# A nanobody against ThiS, swap by swap

The target is the ThiS protein from Bacillales.

Target sequence: MKLFINGEEMIVPDDVTNVEQLLAYFKLNNKVGIVERNQVIVDRSLHAEEAVTNEDRIEIVQFVGGG

Starting nanobody, numbered sequentially along its chain: QVQLQESGGGLVQPGGSLRLSCAASGSISSFNALGWYRQAPGKQRELVAAIFSSGSAYYADSVKGRFTISRDNAKNTVYLQMNSLKPEDTAVYYCTAVDTREDVEYWGQGTQVTVSS

Predicted structure:
């Protein structure tokens, strides 16, 4: 499927079906990452329940607590 | 490169309110998100609130319902309105800005908030 991640078009395997799997695919499974799907923030507790569909617009912002 | 400067911290009694401001030396409209961290003595930094370019806001559970993040792109400023303050909100508060395209996270120098009688 095709997604727009942080403004960039990306092709992801069709077996990636939710936000939790999407984060795992990119190896971004940390608690400081905030996900916005189609301009709505997805609560961390709901990542496994939030489906991703073709042409979704997703922002993934990591607040890493830098210095 | 952008410089961030916080202001509005101080000493306040429990139950009081403060409004923090974060002025940027350049445009904030291009950042993916802007936010506030805090760090209390002897503790790890904690993300308190963030606001995305869309206007969507994230809040830590410990501050949800009491703190409000907002932004004014024309003034290149981010605000944190803190109501119903508690002693456990005592910390240095840092403004941050994230540009995911450049893989850069900018930080201010911090402003002290002390909640004590």
């Amino acid at each position: 499927m095709k997604l727009f991640i942080n403004g960039e078009e990306m092709i992801v395997p069709d077996d990636v079906t939710n936000v939790e799997q999407l984060l795992a695919y990119f190896k971004l499974n940390n608690k400081v990452g905030i996900v916005e799907r189609n301009q709505v923030i997805v609560d961390r507790s709901l990542h496994a329940e939030e489906a991703v569909t073709n042409e979704d617009r997703i922002e993934i912002v990591q607040f890493v607590g830098g210095g | 490169q952008v410089q961030l400067q916080e202001s509005g911290g101080g000493l306040v009694q429990p139950g009081g309110s403060l409004r923090l401001s974060c002025a940027a030396s350049g445009s904030i409209s291009s950042f993916n998100a802007l936010g506030w961290y805090r760090q209390a003595p002897g503790k790890q930094r904690e993300l308190v609130a963030a606001i995305f370019s869309s206007g969507s806001a994230y809040y830590a559970d410990s501050v949800k319902g009491r703190f409000t993040i907002s932004r004014d792109n024309a003034k290149n400023t981010v605000y944190l309105q803190m109501n119903s303050l508690k002693p456990e909100d005592t910390a240095v508060y840092y403004c941050t800005a994230v540009d995911t395209r450049e893989d850069v996270e900018y930080w201010g120098q911090g402003t002290q908030v002390t909640v004590s009688s």

All structures and binding outcomes here are predicted by computer, and none has been measured.

## CDR2 and CDR3

Problem: In the binder's CDR2, Ser53 has no steady target contact, while Tyr58 rests against target Ile34. What happens with S53R and Y58W together?

Solution: The pair is predicted to be advantageous, and this mutant becomes the working design. Arg53 forms a salt bridge with target Glu59, and Trp58 spans target Ile34 and Ile41, although binder Leu47 loses touch with Ile34. The charge pairing, the broader ring or both could be responsible.

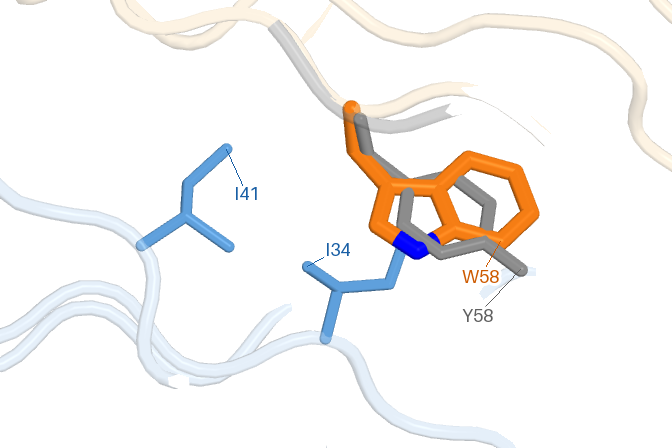
Y58W, with the old side chain in gray, the new one in orange, and target Ile34 and Ile41 in blue. Throughout, dashed lines are the polar contacts of just the one model drawn; the description keeps to bonds found in a majority of the models.

Problem: Binder Glu105, in CDR3, hydrogen-bonds to the backbone of target Gly65. Does removing its charge with E105Q matter?

Solution: The swap is predicted to be tolerated, with little change, and is not kept. Gln105 bonds to the backbone of target Val64 and lies against Phe63 and Val64, apparently an even trade.

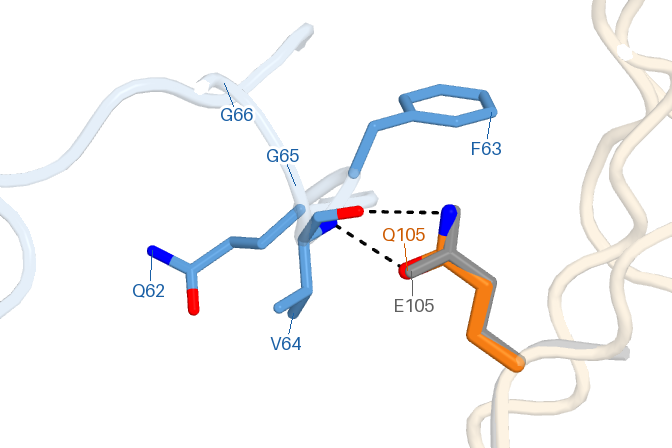
E105Q beside target residues Gln62 through Gly66.

Problem: Binder Ser56, in CDR2, touches target Ile41 and hydrogen-bonds to target Glu36 and the Gln39 backbone. How does S56P fare?

Solution: It is superior by the score and joins the working design. Pro56 gives up the hydrogen bonds but nestles against all three residues. Binder Arg53 gains a bond to the target's Asn6 backbone, while binder Ser54 leaves Gln39. Proline's compact ring may fit this spot well and stiffen the loop.

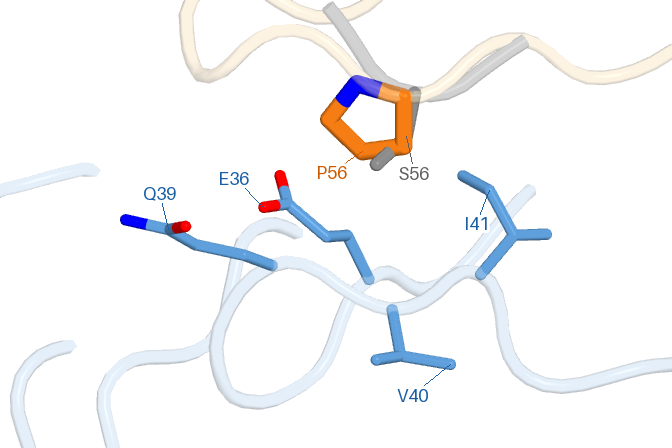
S56P with target Glu36, Gln39, Val40 and Ile41.

Problem: Binder Phe52 covers target Ile34, Glu36, Ile41, Glu59 and Val61, and its neighbour Arg53 engages target Glu59 and Asn6. What follows from F52K with R53H?

Solution: This mutant is predicted to be severely damaging and is dropped. It yields no reliable bound structure, so its contacts are unknown. Plausibly, lysine puts a charge on a partly hydrophobic patch, while the shorter, mostly neutral histidine cannot maintain the salt bridge.

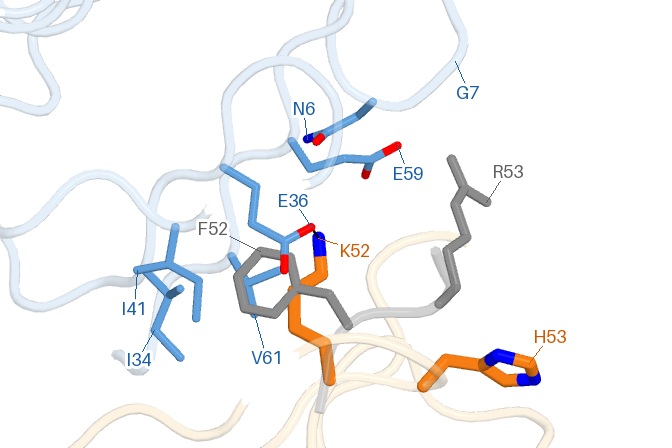
F52K and R53H among target residues including Ile34, Glu36, Glu59 and Val61.

Problem: In the binder's CDR3, Thr96 makes no consistent contact, and Glu105 now only grazes target Phe63 through Gly66. What do T96I and E105Q do together?

Solution: They are predicted to stabilize the complex, and both are carried forward. Ile96 meets target Phe63, and Gln105 touches target Val64 and bonds to its backbone. Binder Thr100 picks up target Val61, while binder Arg53 loses its Asn6 bond. Since E105Q alone changed little earlier, hydrophobic packing by Ile96 is the likelier cause, though it is never tested alone.

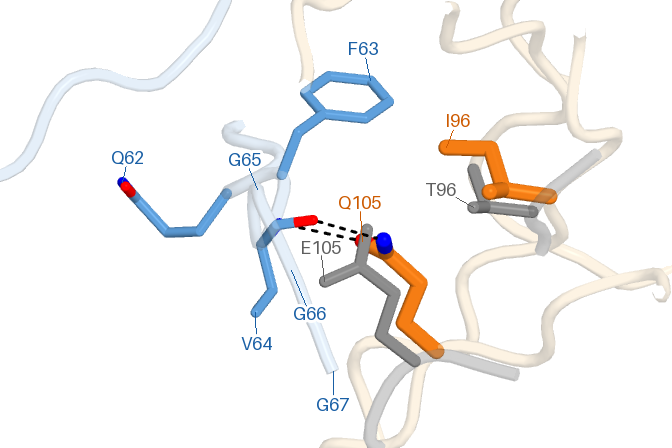
T96I and E105Q along target residues Gln62 through Gly67.

Problem: Binder Pro56 sits against target Glu36, Gln39 and Ile41. What does an aromatic ring do here, in P56F?

Solution: The mutant is far inferior by the score, so proline stays. The binder can no longer be placed on the target with confidence. A site that accommodates serine and proline may be too tight for phenylalanine.

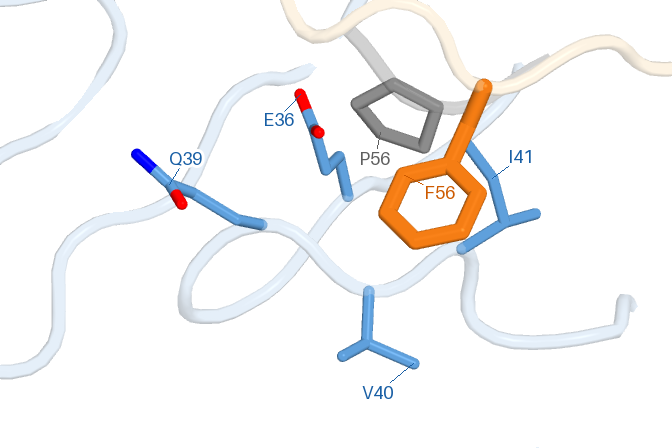
P56F with target Glu36, Gln39, Val40 and Ile41.

Problem: Binder Trp58 contacts target Ile34 and Ile41, and binder Gln105 holds target Val64. What if W58Y and Q105E restore the original residues?

Solution: The reversal is predicted to be harmful and is set aside. Tyr58 reaches only Ile34, Glu105 bonds to the target backbone at Val64 and Gly65, and binder Tyr37 shifts a backbone bond from Val64 to Phe63. Glutamate and glutamine were about equal at 105 before, so suspicion falls on the smaller ring at 58.

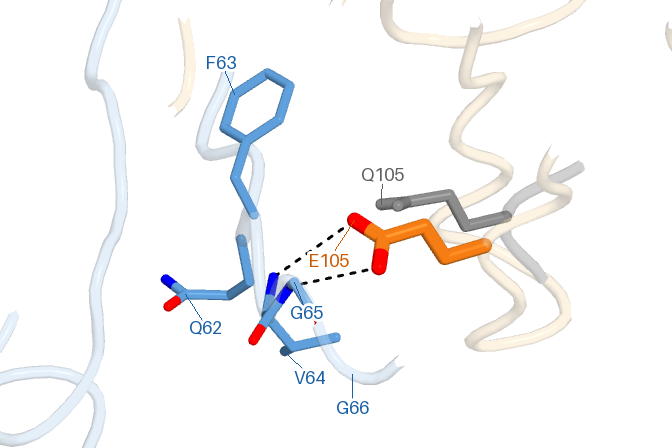
Q105E beside target residues Gln62 through Gly66.

## Along the CDR3 loop

Problem: Binder Thr100 leans on target Val61, while binder Arg101 has no regular partner on the target. How do T100R and R101Y turn out?

Solution: They are predicted to destabilize the complex greatly, and neither is kept. Arg100 touches target Asn6 instead of Val61, Tyr101 finds no steady contact, and binder Asn32 loses its hydrogen bond to target Glu59. Arginine may be too bulky at 100, but an effect of tyrosine on the loop cannot be excluded.

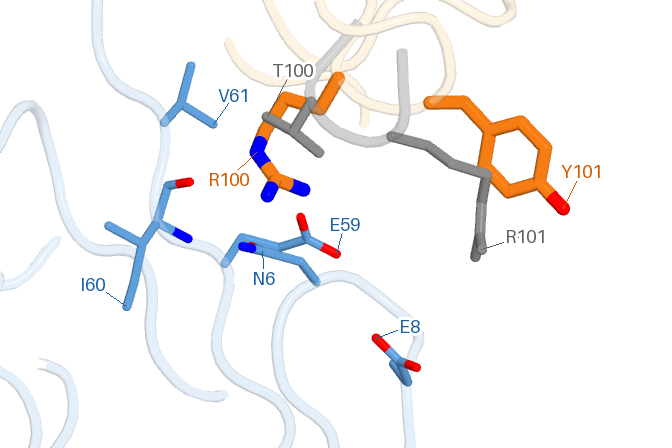
T100R and R101Y near target Asn6, Glu8, Glu59, Ile60 and Val61.

Problem: Binder Ile96 and Val98 both touch target Phe63, with Val98 also on Val61. Binder Arg101 has no steady contact, and Gln105 bonds to target Val64. What comes of combining I96L, V98D, R101Q and Q105I?

Solution: The combination is predicted to be very harmful and is discarded. No trustworthy bound arrangement emerges. Aspartate at 98 is a reasonable suspect, because burying a charge against hydrophobic side chains is costly, but the four swaps cannot be separated.

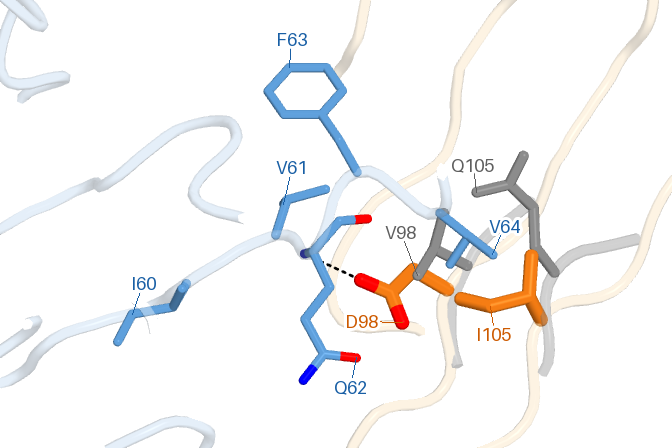
V98D and Q105I with target residues Ile60 through Val64.

## The target's strands and the rim of the site

Problem: Binder Phe52 still lies across target Ile34, Glu36, Ile41, Glu59 and Val61. What is the effect of F52L?

Solution: Leucine is predicted to be harmless but no real gain, so the working design keeps phenylalanine. Leu52 retains Ile34, Glu36 and Ile41. Elsewhere, binder Asn32 and Tyr37 lose hydrogen bonds to target Glu59 and Gly65, respectively, and binder Thr100 leaves Val61. A hydrophobic side chain seems sufficient at 52, even without a ring.

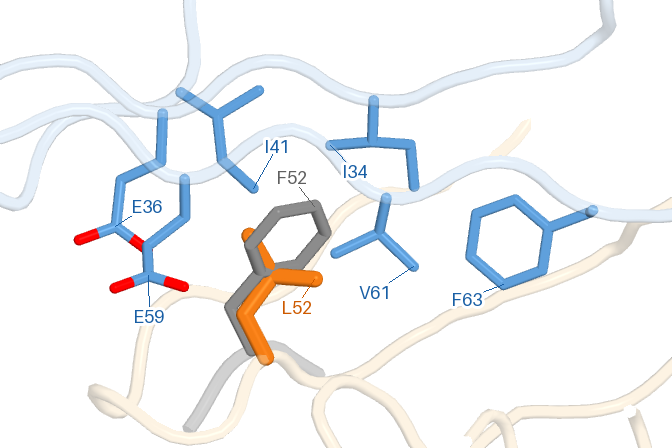
F52L with target Ile34, Glu36, Ile41, Glu59, Val61 and Phe63.

Problem: Binder Val104, in CDR3, makes no lasting contact with the target. Does V104R change anything?

Solution: The mutant is about level by the score and is not adopted. Arg104 makes no lasting contact either, so its charge probably stays in solvent.

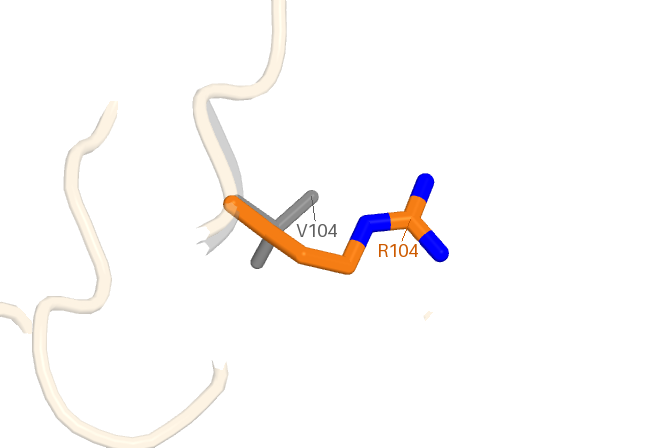
V104R, with no target residue near enough to be drawn.

Problem: Binder Arg53 pairs with target Glu59. How does the long but uncharged side chain of R53M compare?

Solution: The swap is predicted to be damaging, and arginine remains. Met53 has no steady hold on the target, and binder Asn32 also loses its bond to Glu59. This suggests that arginine contributes through its charge more than its length.

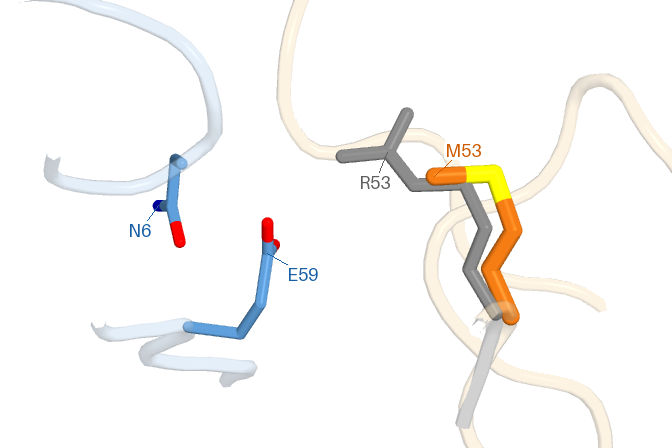
R53M with target Asn6 and Glu59.

Problem: Binder Trp58 bridges target Ile34 and Ile41. What does W58Y do by itself?

Solution: Tyrosine is inferior by the score, so tryptophan stays. Tyr58 keeps Ile34 and loses Ile41, with no other contact changing. This isolates position 58 and supports the idea that the larger ring helps by covering both isoleucines.

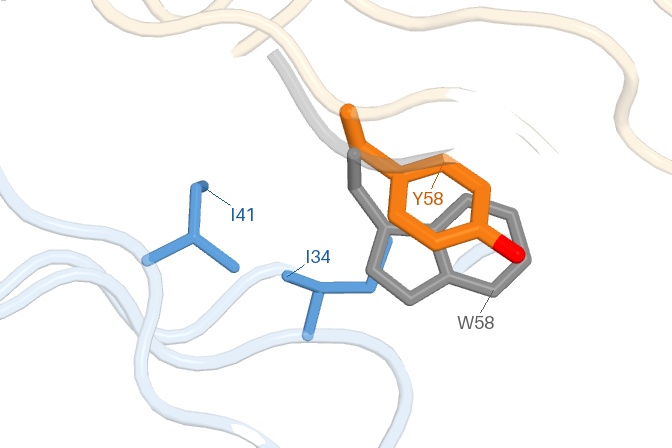
W58Y with target Ile34 and Ile41.

## Around target Glu59, Val61 and Phe63

Problem: Binder Val98 presses against target Val61 and Phe63. What happens when V98A shortens it?

Solution: The swap is predicted to be strongly damaging and is rejected. Ala98 reaches only Phe63. Binder Tyr37 loses its hold on target Val64 and Gly65, bonding to the Phe63 backbone instead, while binder Leu47 gains target Ile34 and binder Gln105 bonds to the target's Gln62 backbone. Valine's branches probably fill a space that keeps the neighbouring target loop seated.

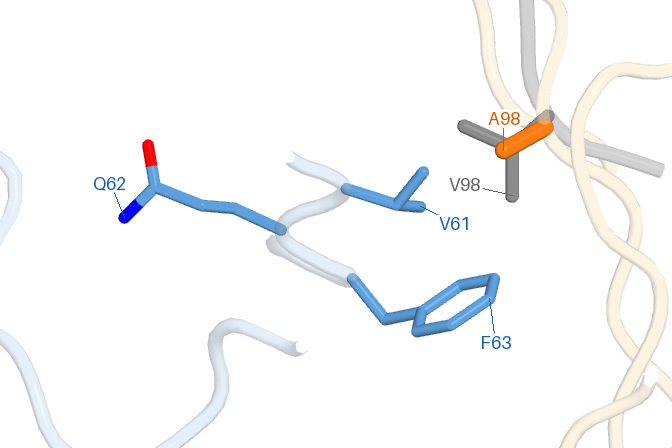
V98A with target Val61, Gln62 and Phe63.

Problem: Binder Asn32, in CDR1, hydrogen-bonds to target Glu59. Binder Pro56 touches target Glu36, Gln39 and Ile41, while binder Ile96 and Thr100 touch target Phe63 and Val61, respectively. Where do N32R, P56A, I96V and T100V lead?

Solution: By the score this mutant is much inferior, and the working design stands. Arg32 touches target Asn6 and Val61 and forms a salt bridge with Glu59, while binder Arg53 loses its own. Ala56 keeps only Ile41, Val96 still meets Phe63, and Val100 has no steady contact. Binder Tyr37, Ser54 and Gln105 gain contacts, evidently without compensating. Competition between the arginines and thinner packing at 56 are both possible causes.

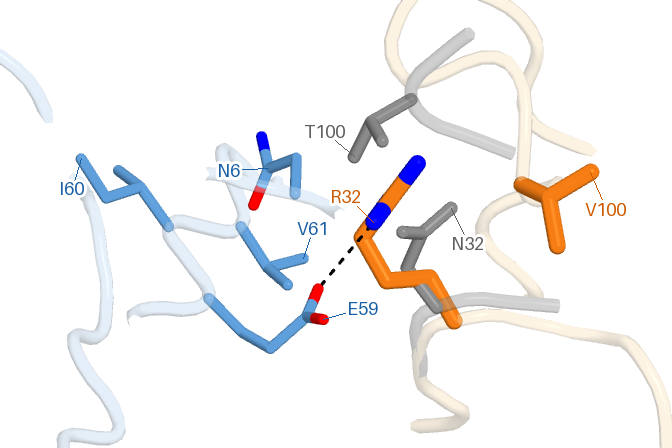
N32R and T100V with target Asn6, Glu59, Ile60 and Val61.

Problem: Binder Phe52 covers the patch around target Ile34 and Val61, and binder Ser54 hydrogen-bonds to target Glu36. Binder Ala57 brushes target Ile41, and binder Thr100 rests on Val61. What results from F52L, S54T, A57S and T100V?

Solution: The set is predicted to be helpful, and all four swaps are kept. Thr54 preserves the Glu36 bond and adds contact with target Glu59. Leu52 lies on target Ile34, Glu36 and Ile41, Ser57 and Val100 only skim the target, and binder Asn32 loses its Glu59 bond. F52L alone made little difference, and threonine's extra methyl group may improve packing, but the contacts do not settle which swap matters.

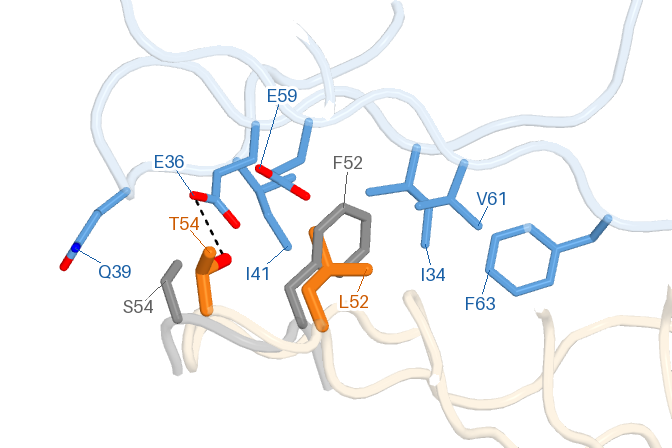
F52L and S54T among target residues including Ile34, Glu36, Ile41 and Glu59.

## The whole interface

That last mutant is the best overall, far superior to the starting nanobody by the score, and its interface is predicted with confidence. It carries F52L, S53R, S54T, S56P, A57S, Y58W, T96I, T100V and E105Q.

Final sequence: QVQLQESGGGLVQPGGSLRLSCAASGSISSFNALGWYRQAPGKQRELVAAILRTGPSWYADSVKGRFTISRDNAKNTVYLQMNSLKPEDTAVYYCIAVDVREDVQYWGQGTQVTVSS

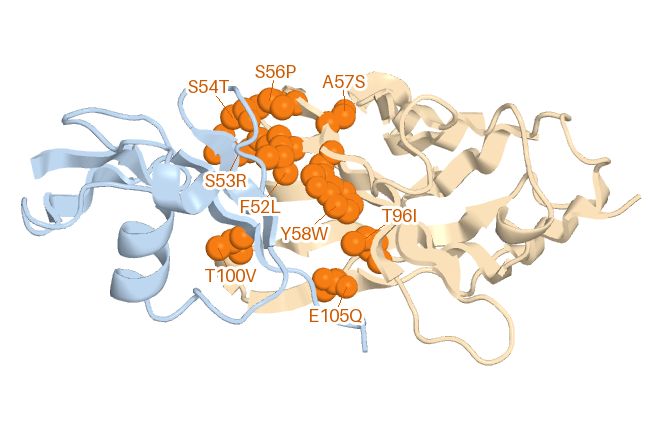
The final complex, with the target in pale blue, the binder in pale orange, and side chains that differ from the start as orange spheres.

The predictions favor a binder that surrounds target Phe63 and Val61 with hydrophobic side chains. Binder Val98 has the clearest support, joined by Ile96 and the unvaried Ala33, Tyr37, Leu47 and Ala50. Binder Tyr37 and Gln105 also hydrogen-bond to the target's Val64 backbone, though glutamate appears about as suitable at 105.

In the binder's CDR2, they favor a broad tryptophan at 58 over target Ile34 and Ile41, a positive arginine at 53 opposite target Glu59, and a compact proline at 56. Position 52 accepts either leucine or phenylalanine, and a small hydroxyl-bearing residue at 54 bonds to target Glu36.

They argue against shrinking binder residues 58 or 98, removing the charge at 53, or placing a bulky ring at 56. Charged residues at 52 or 98 and arginine at 32 or 100 also look risky, although that evidence comes only from mutants with several swaps.